Reshaping an antibody against ParE

The starting design is an antibody Fv set against ParE, a plasmid stabilization system protein from Capnocytophaga. Its structures and every effect on binding described here come from computation, with no experiment behind them.

Target: MGKKVKVTWSAVAKIQYYDTLIFWNEHNQSNEYSKKIRAKIKEASSKLSSFPKIGKERPEDREVRQIIVLSHFSLFYRIYEINEDLTEIVIVTFWDNRNDPNKLKF

Starting design: VH: QVQLLQGGAGLLKPSETLSLTCAVYGGNAERFFWSWIRQPPGKGLEWIGEIMMEGETNYNPSLESRISISVDTSKNQVFLRVRFVTAADTAVYFCSGLSSTPRNSLYTAIWGQGTMVTVSS VL: DIVMTQSPLSLPVTPGEPASISCRSSQSLVFNKSIIYLVWYLQKPGQAPHLLIYLGSNRASGVPGRFSGSGSGTDFTLKISRVEVEDVGVYYCMQEFRSPYTFGQGTKLEIK

The predicted pose of the binder on its target:
């Protein structure tokens, strides 16, 4: 049995993610792109479970890592070693990289 | 304007199952993620758990084995169940919804009126 | 779990005077030196909590300008510049950084 890895989301990250899905559904009048976003996010979450350190460290805070999805979306996350048997990855922000970087505060 | 109306049993005996409802009016329950929060009489707030729009749940580890949160989209209702209650589960229970609609850096949080639940001994 | 500690737990105030409530977290709630995963609620007597401040410092819709939030790292403050009688209730900080979300113990603001 290997060490368990748990991936969780902050409330802010959840809201950002859902707002993105809703935006694209309304913009496209279709849920096909939001389905693609969800599928890629599920893939990214699985990769994080297997390879917690796969994301690029941020220069400002090396404990925060970034993984990019569909060329445009960032998952920013932290890794917490809870005990010998459990690691927790917290997704702290979901961000569309095309947005104004000065608004990256939630 | 979205409004929440809570219902369900208020008085229980130990070992029974607590079942609470949160009816959603003026909006669509599938466009929010939902949380349940409780407050024992005269005490502080405790987050119980949440359910995301697509049905994924996340529970406070202190209650995880006993709790179930669900949404019935056909009835536009959110549910909480807590199995094997004890006197320690006596509290006011609140449902709360956070909007998933696009916003200019603002939260919208809506809360039900609260349901008092008493577990006798 | 992230532990949230409020002080004071009881805060009697004369109307028109300022009030300040402290909240401390057991872990940093700040991402990218600018995003603060902290909210403040007010629970008026007999009511459900309502949102006052989100992301550490942003006033929720309809919240009077006399309320302000500040802080960084693990130390956060809610200030009321001039307390009104309607501000009576219990104030809670809550972290929204990591599940399970956790509240401070509450600060009961009363008019003396």
């Amino acid at each position: 049995m290997g060490k368990k890895v748990k991936v969780t989301w902050s409330a802010v990250a959840k809201i950002q993610y859902y707002d993105t899905l809703i935006f694209w559904n309304e913009h496209n009048q279709s849920n096909e792109y939001s389905k693609k976003i969800r599928a890629k996010i599920k893939e990214a979450s699985s990769k994080l479970s297997s390879f917690p350190k796969i994301g690029k460290e941020r220069p400002e805070d090396r404990e925060v890592r970034q993984i990019i999805v569909l060329s445009h979306f960032s998952l920013f996350y932290r890794i917490y070693e809870i005990n010998e048997d459990l690691t927790e990855i917290v997704i702290v922000t979901f961000w569309d990289n095309r947005n104004d970087p000065n608004k990256l505060k939630f | 304007q979205v409004q929440l109306l809570q219902g369900g049993a208020g008085l229980l005996k130990p070992s029974e199952t607590l079942s609470l409802t949160c009816a959603v009016y003026g909006g669509n329950a599938e466009r929010f993620f939902w949380s349940w929060i409780r407050q024992p009489p005269g005490k502080g707030l405790e987050w119980i758990g949440e359910i995301m729009m697509e049905g994924e749940t996340n529970y406070n580890p202190s209650l995880e084995s006993r709790i179930s949160i669900s949404v019935d989209t056909s009835k536009n209702q959110v549910f909480l169940r807590v199995r094997f209650v004890t006197a320690a589960d006596t509290a006011v229970y609140f449902c709360s919804g956070l909007s998933s609609t696009p916003r200019n850096s603002l939260y919208t949080a809506i809360w039900g009126q609260g349901t008092m639940v008493t577990v006798s001994s | 779990d992230i532990v949230m500690t409020q002080s004071p737990l009881s805060l009697p105030v004369t109307p028109g005077e300022p009030a300040s409530i402290s909240c401390r977290s057991s872990q940093s709630l700040v991402f990218n030196k600018s995003i603060i995963y902290l909210v403040w609620y007010l629970q008026k007597p007999g009511q459900a909590p309502h949102l006052l401040i989100y992301l550490g410092s942003n006033r929720a819709s309809g919240v009077p300008g006399r309320f302000s939030g500040s802080g960084s790292g693990t130390d956060f403050t809610l200030k009321i510049s001039r307390v009104e009688v309607e501000d009576v209730g219990v104030y809670y900080c809550m972290q929204e950084f990591r599940s399970p979300y956790t509240f401070g113990q509450g600060t009961k603001l009363e008019i003396k």

Heavy and light chain residues carry the prefixes H: and L:, numbered sequentially along each chain, and unprefixed residues belong to the target. The heavy chain lies along a helix, packing on Ile15 and Tyr18 and forming salt bridges with Lys14 and Glu26. The light chain covers Ala11 and Val12 and reaches strand residues including Tyr80, Glu88 and Val92. Each mutant is compared with the parent sequence, meaning the best design so far.

Q: Do H:S99I, H:Y107E and L:R98K give better predicted affinity than the parent sequence has?

A: No, poorer predicted affinity. In the parent, H:Ser99 grazes Ile15, H:Tyr107 packs on it, and L:Arg98 lies on Tyr80 while pairing with Glu88. Glutamate may be a poor neighbor for hydrophobic Ile15, but the mutant has no reliable pose and the blame cannot be divided.

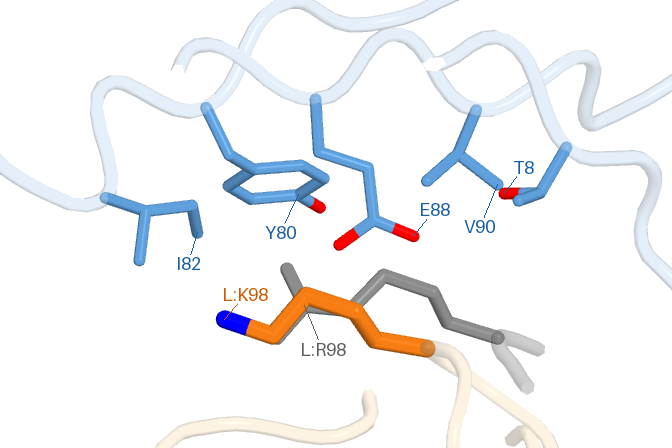
L:R98K near Tyr80, Glu88 and Val90, with the old side chain gray, the new one orange and target residues blue. Dashes in these pictures mark polar contacts in a single prediction; the text follows the consensus of the predictions, so the two can differ.

Q: Do L:Y37R and L:L55Y raise predicted binding?

A: They don't; they lower it. L:Tyr37 in CDR-L1 packs on Ser10, Val12 and Val92 and hydrogen bonds to Thr93 and the Val92 backbone, while L:Leu55 only brushes Val12. Putting a charge in that largely nonpolar spot is a plausible cost, though the new pose is too uncertain to confirm it.

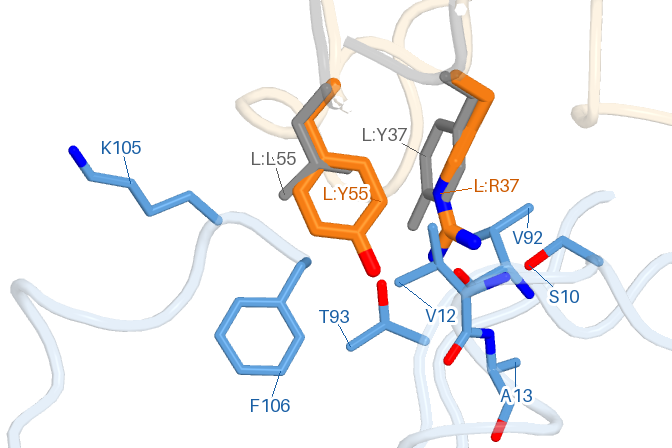
L:Y37R and L:L55Y near Ser10, Val12, Val92 and Thr93, with the mutant laid onto the earlier pose.

Q: Would H:P102V and H:S105A be worth keeping for binding?

A: Not especially; computed binding barely changes. In CDR-H3, valine packs on Asp19 where proline hardly reached it, and position 105 has no steady contact either way. H:Met53 and H:Ser100 lose interactions with Tyr18, perhaps offsetting the gain.

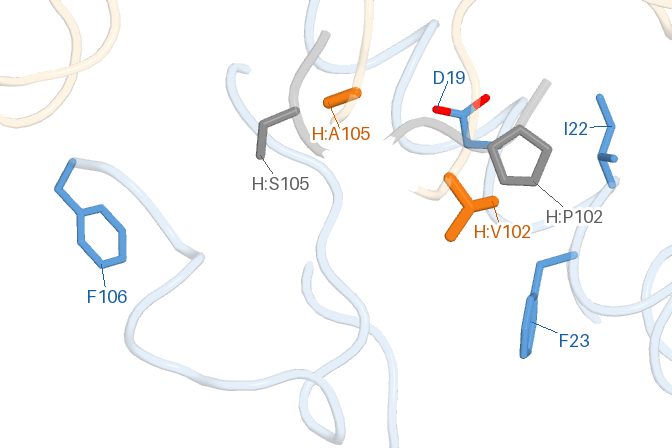
H:P102V and H:S105A with Asp19, Ile22 and Phe23.

Q: Is H:T101H a stronger binder, a weaker binder or no change?

A: No change is predicted. The backbone hydrogen bond from H:Thr101 to Asp19 goes, and histidine only skims that residue. Meanwhile H:Met52 moves from Tyr18 to Trp9 and H:Asn58 bonds to Lys6, so contacts seem to be traded evenly.

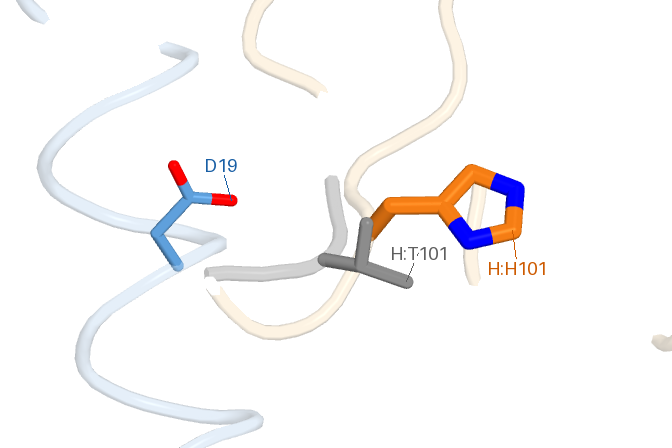
H:T101H beside Asp19.

Q: Would you expect H:F33Y to loosen the hold on the target?

A: No, it tightens the modelled hold, and this mutant becomes the parent. H:Phe33 in CDR-H1 packs on Ile15 and Tyr18, whereas tyrosine lies against Lys14. A ring with a polar tip may suit lysine's long, charged side chain. The light chain also gains contacts, including a hydrogen bond from L:Tyr101 to the Trp9 backbone.

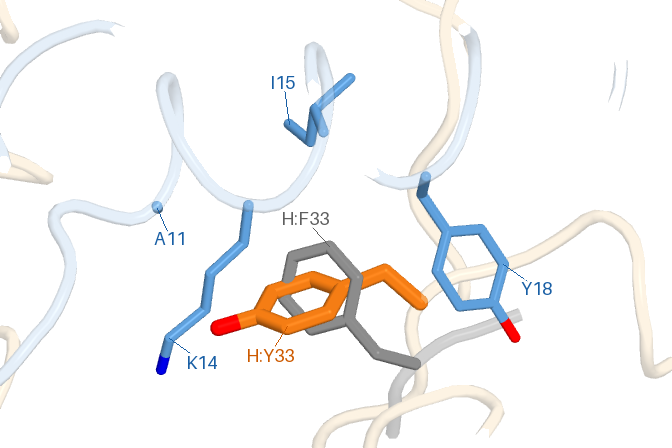
H:F33Y among Ala11, Lys14, Ile15 and Tyr18.

Q: Would I regret ordering H:R31S, H:Y107E and L:K33F?

A: Probably; predicted binding gets worse. Serine gives up H:Arg31's packing on Ile22 and salt bridge with Glu26, and glutamate abandons H:Tyr107's contact with Ile15. L:Lys33 only grazed Lys105 and Phe106, and phenylalanine finds no steady partner. The pose shifts too, so no single cause stands out, although H:Y107E has now appeared in two setbacks.

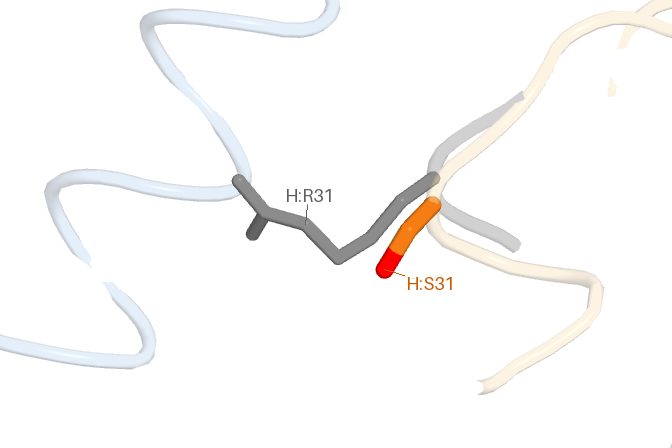
H:R31S, with the old binder laid onto the new pose and no target residue close enough to draw.

Q: Do H:M53D and L:F31H improve on the parent's predicted affinity?

A: Yes, the prediction is better, and both are carried forward. H:Met53 in CDR-H2 packed on Tyr18 and Leu21. Aspartate instead forms a salt bridge with Arg38 and hydrogen bonds to Tyr17 and, through backbone, Tyr18. L:His31 exchanges phenylalanine's broad hydrophobic patch for Arg78, keeping Phe106.

The pose shifts, pairing H:Glu64 with Lys4 and H:Glu56 with Ser45 while separating H:Arg31 from Glu26. An acid facing Arg38 is an attractive explanation, but neither substitution is tested alone.

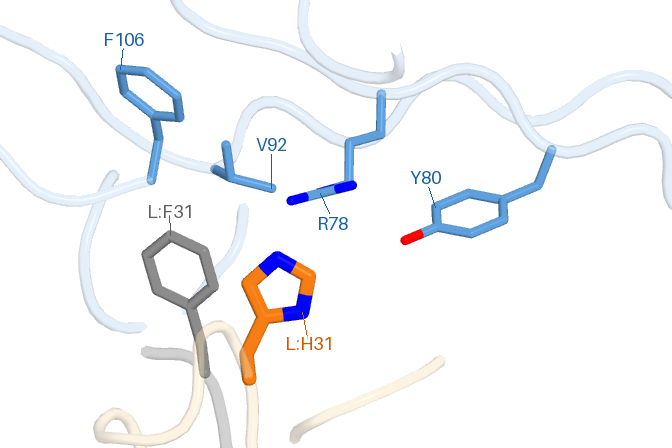
L:F31H near Arg78, Tyr80, Val92 and Phe106, with the old binder laid onto the new pose.

Q: Does H:M52L raise binding in the model?

A: It doesn't; it lowers it sharply. H:Met52 in CDR-H2 spans Trp9, Lys14, Tyr17 and Tyr18, but leucine reaches neither tyrosine. Neighboring H:Asp53 loses its packing on Tyr17, and the links to Ser45 and Lys4 disappear. Both side chains are hydrophobic, so shape probably matters here.

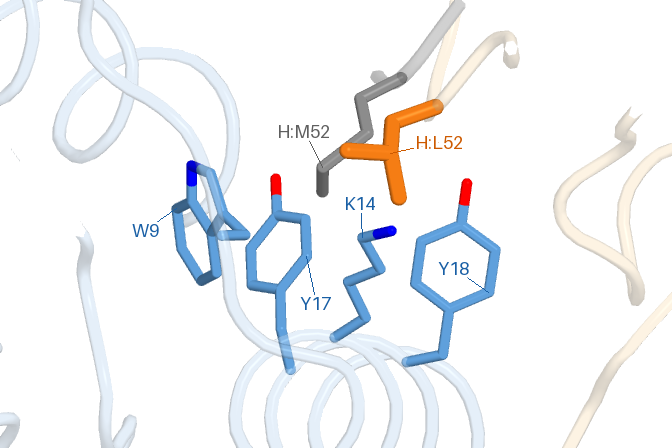
H:M52L among Trp9, Lys14, Tyr17 and Tyr18.

Q: If H:S100Y and L:E96D were adopted, would they earn their place?

A: Not especially; predicted binding is about level. Tyrosine extends H:Ser100's contact with Ile15 to include Tyr18, while the shorter aspartate in CDR-L3 draws back from Ala11. The effects may cancel, or both may be small.

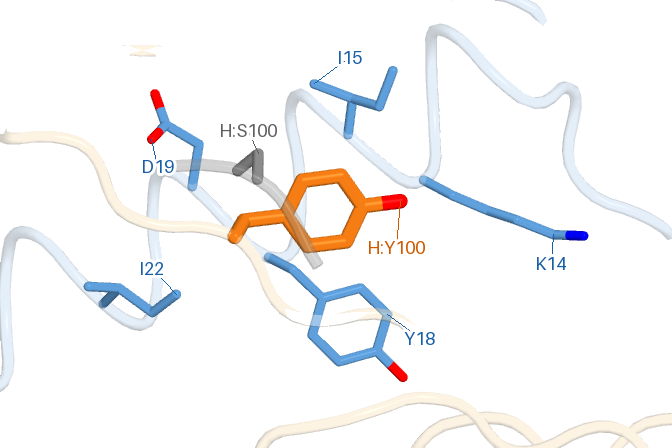
H:S100Y near Ile15, Tyr18 and Asp19.

Q: Which bin fits H:M52R with H:S100A: stronger, weaker or unchanged?

A: Much weaker, by prediction, and no trustworthy pose emerges. Arginine would bring a positive charge into methionine's aromatic pocket, right beside Lys14. That seems more disruptive than trimming H:Ser100 next to Ile15, but this remains an inference.

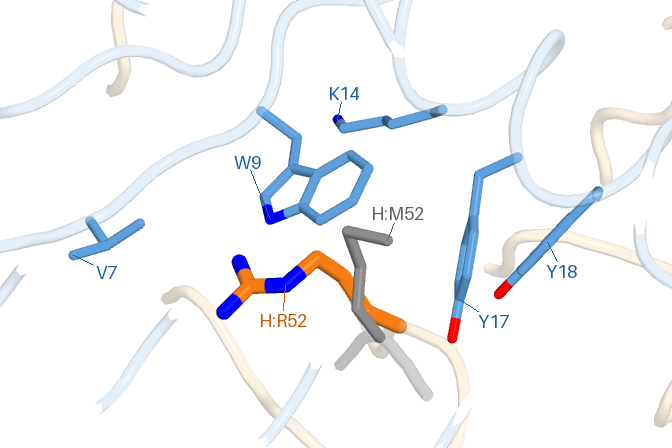
H:M52R with Trp9, Lys14, Tyr17 and Tyr18.

Q: Would you expect H:Y33W, H:M52I and L:N32S to loosen the hold?

A: No, they are predicted to tighten it, and all three join the parent. Tryptophan keeps tyrosine's packing on Lys14 and Tyr18 and adds Trp9. Isoleucine packs less widely than methionine, retaining Trp9, but makes a backbone hydrogen bond to Tyr18, which leucine did not. L:Ser32 preserves asparagine's contacts with Phe106, and H:Arg31 regains Glu26. The larger ring may compensate for isoleucine's shorter reach, though the credit cannot be separated.

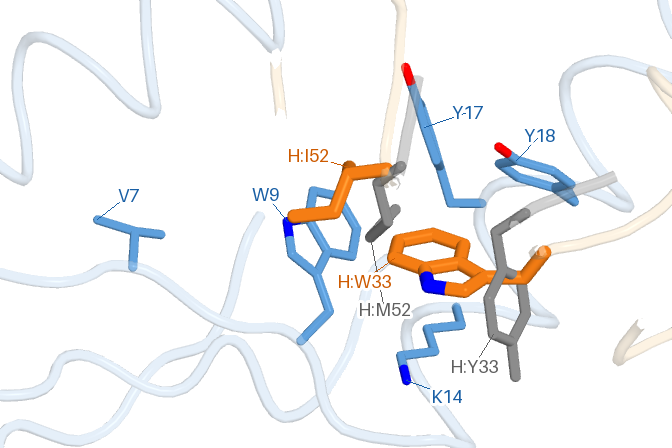
H:M52I and H:Y33W with Trp9, Lys14, Tyr17 and Tyr18.

Q: Are H:S99G and L:I35E something I'd regret ordering?

A: Not really; computed binding is about the same. Glycine drops a faint contact with Ile15. In CDR-L1, where isoleucine only brushed Val12 and Lys105, glutamate packs on the first and forms a salt bridge with the second. However, L:Ser32 loses its hydrogen bond to Phe106 and L:Phe97 leaves Tyr80, which may cancel the benefit.

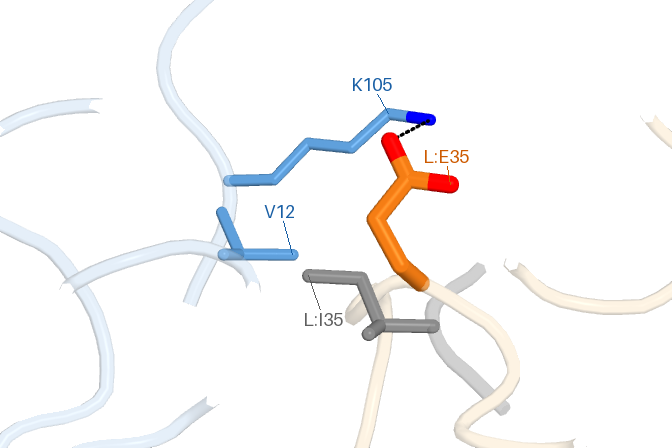
L:I35E beside Val12 and Lys105.

Q: Do H:Y107L and L:I35N give better predicted affinity than the parent has?

A: Yes, better predicted affinity, and both are kept. H:Tyr107 packed on Ala11 and Ile15, while leucine just grazes Ile15. L:Asn35 settles onto Val12, and elsewhere H:Trp33 gains Ile15 and H:Ile52 gains Lys14. The local contacts do not clearly explain the improvement. They do suggest that any trouble with glutamate at H:107 came from its charge more than from losing the ring.

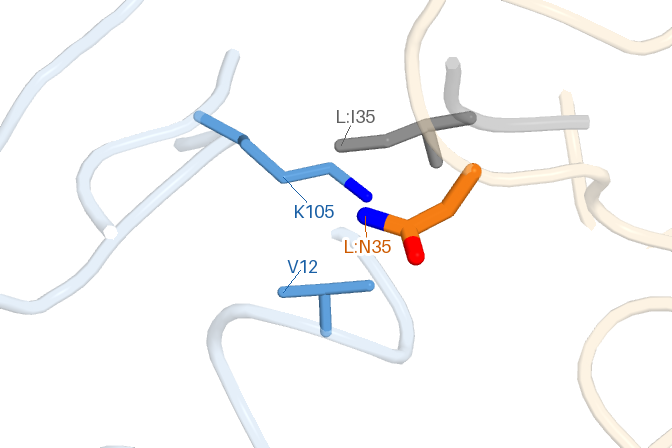
L:I35N beside Val12 and Lys105.

Q: Does H:E30Y raise predicted binding?

A: It doesn't; the prediction is flat. H:Glu30 in CDR-H1 has a backbone hydrogen bond to Arg38, while tyrosine makes only glancing contact with Tyr18, Asn25 and Arg38. This position appears to contribute little.

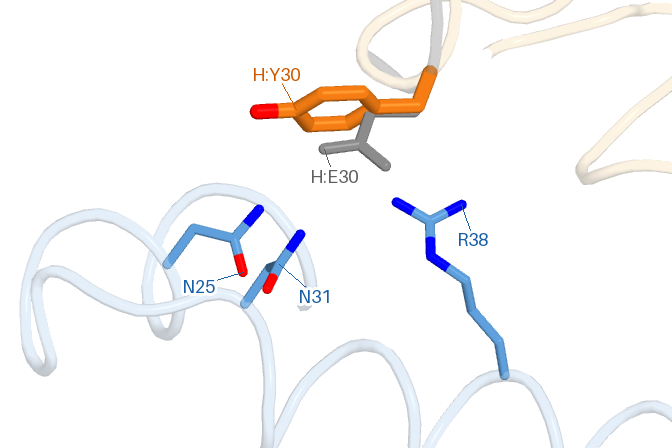
H:E30Y near Asn25, Asn31 and Arg38.

Q: Would H:W33Y and H:E56L be worth keeping?

A: Yes, modelled binding improves, and they enter the parent. Tyrosine retains Lys14 and Tyr18 but lets go of Ile15. In CDR-H2, H:Glu56's hydrogen bond to Ser45 gives way to leucine packing on Trp9, and H:Glu54 gains a salt bridge with Lys42. Covering the tryptophan with a nonpolar side chain is a plausible benefit, though it is not isolated.

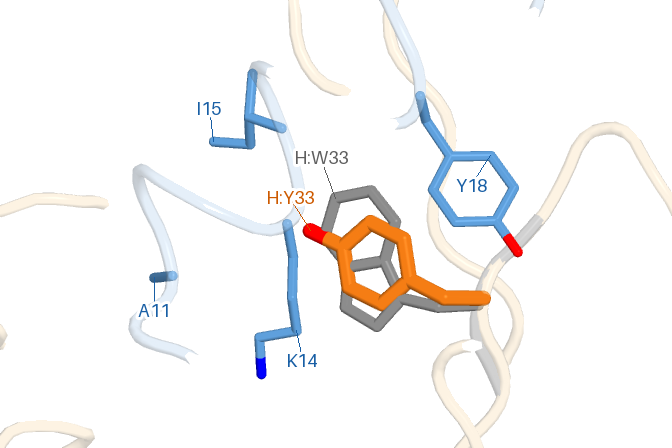
H:W33Y among Ala11, Lys14, Ile15 and Tyr18.

Q: Do H:Y33K and H:L56I make a stronger binder, a weaker one or no difference?

A: A far weaker predicted binder. Lysine still packs on Lys14 and Tyr18, but places its positive charge close to that of Lys14. Isoleucine barely reaches Trp9, where leucine packed, and the H:Glu54 bridge to Lys42 is lost. Repulsion and poorer packing could both contribute.

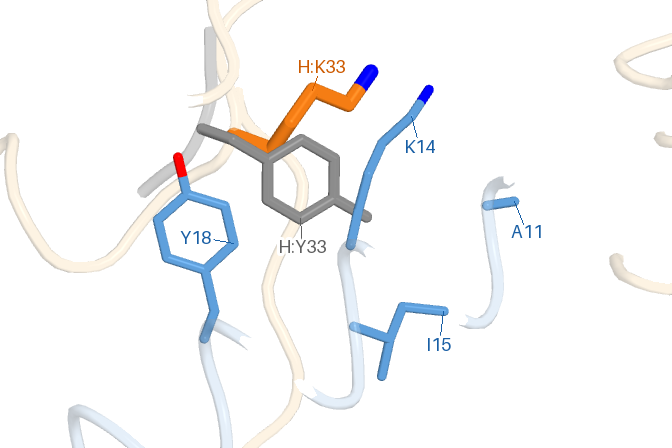
H:Y33K among Ala11, Lys14, Ile15 and Tyr18.

The best design is therefore the mutant that introduced H:W33Y and H:E56L. It is predicted to bind far better than the start, with a confidently modelled interface. Relative to the start it carries H:F33Y, H:M52I, H:M53D, H:E56L, H:Y107L, L:F31H, L:N32S and L:I35N.

Final design: VH: QVQLLQGGAGLLKPSETLSLTCAVYGGNAERFYWSWIRQPPGKGLEWIGEIIDEGLTNYNPSLESRISISVDTSKNQVFLRVRFVTAADTAVYFCSGLSSTPRNSLLTAIWGQGTMVTVSS VL: DIVMTQSPLSLPVTPGEPASISCRSSQSLVHSKSNIYLVWYLQKPGQAPHLLIYLGSNRASGVPGRFSGSGSGTDFTLKISRVEVEDVGVYYCMQEFRSPYTFGQGTKLEIK

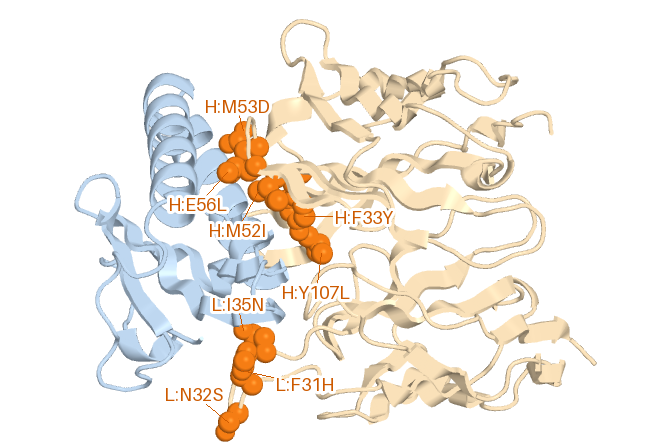
The final complex, with the target pale blue, the binder pale orange and side chains that differ from the start as orange spheres.

The predictions favor a close-fitting core around Trp9, Lys14, Tyr17 and Tyr18. That means an aromatic ring at H:33, where tyrosine beats phenylalanine and tryptophan also serves, methionine or isoleucine at H:52, and leucine at H:56. Around the core, the best model meets charge with opposite charge: H:Glu50 with Lys14, H:Asp53 with Arg38, H:Glu54 with Lys42, H:Arg31 with Glu26 and L:Arg98 with Glu88. Uncharged side chains cover the rest, with H:Leu107 on Ile15, L:Tyr37 and L:Asn35 on Val12, and L:His31 on Arg78 and Tyr80.

The predictions argue against leucine at H:52 and, less directly because other substitutions came along, against positive charge at H:33 or H:52, glutamate at H:107 and arginine at L:37. Adding bulk at H:30 or H:101, or a salt bridge to Lys105, brings no computed gain in the mutants tried.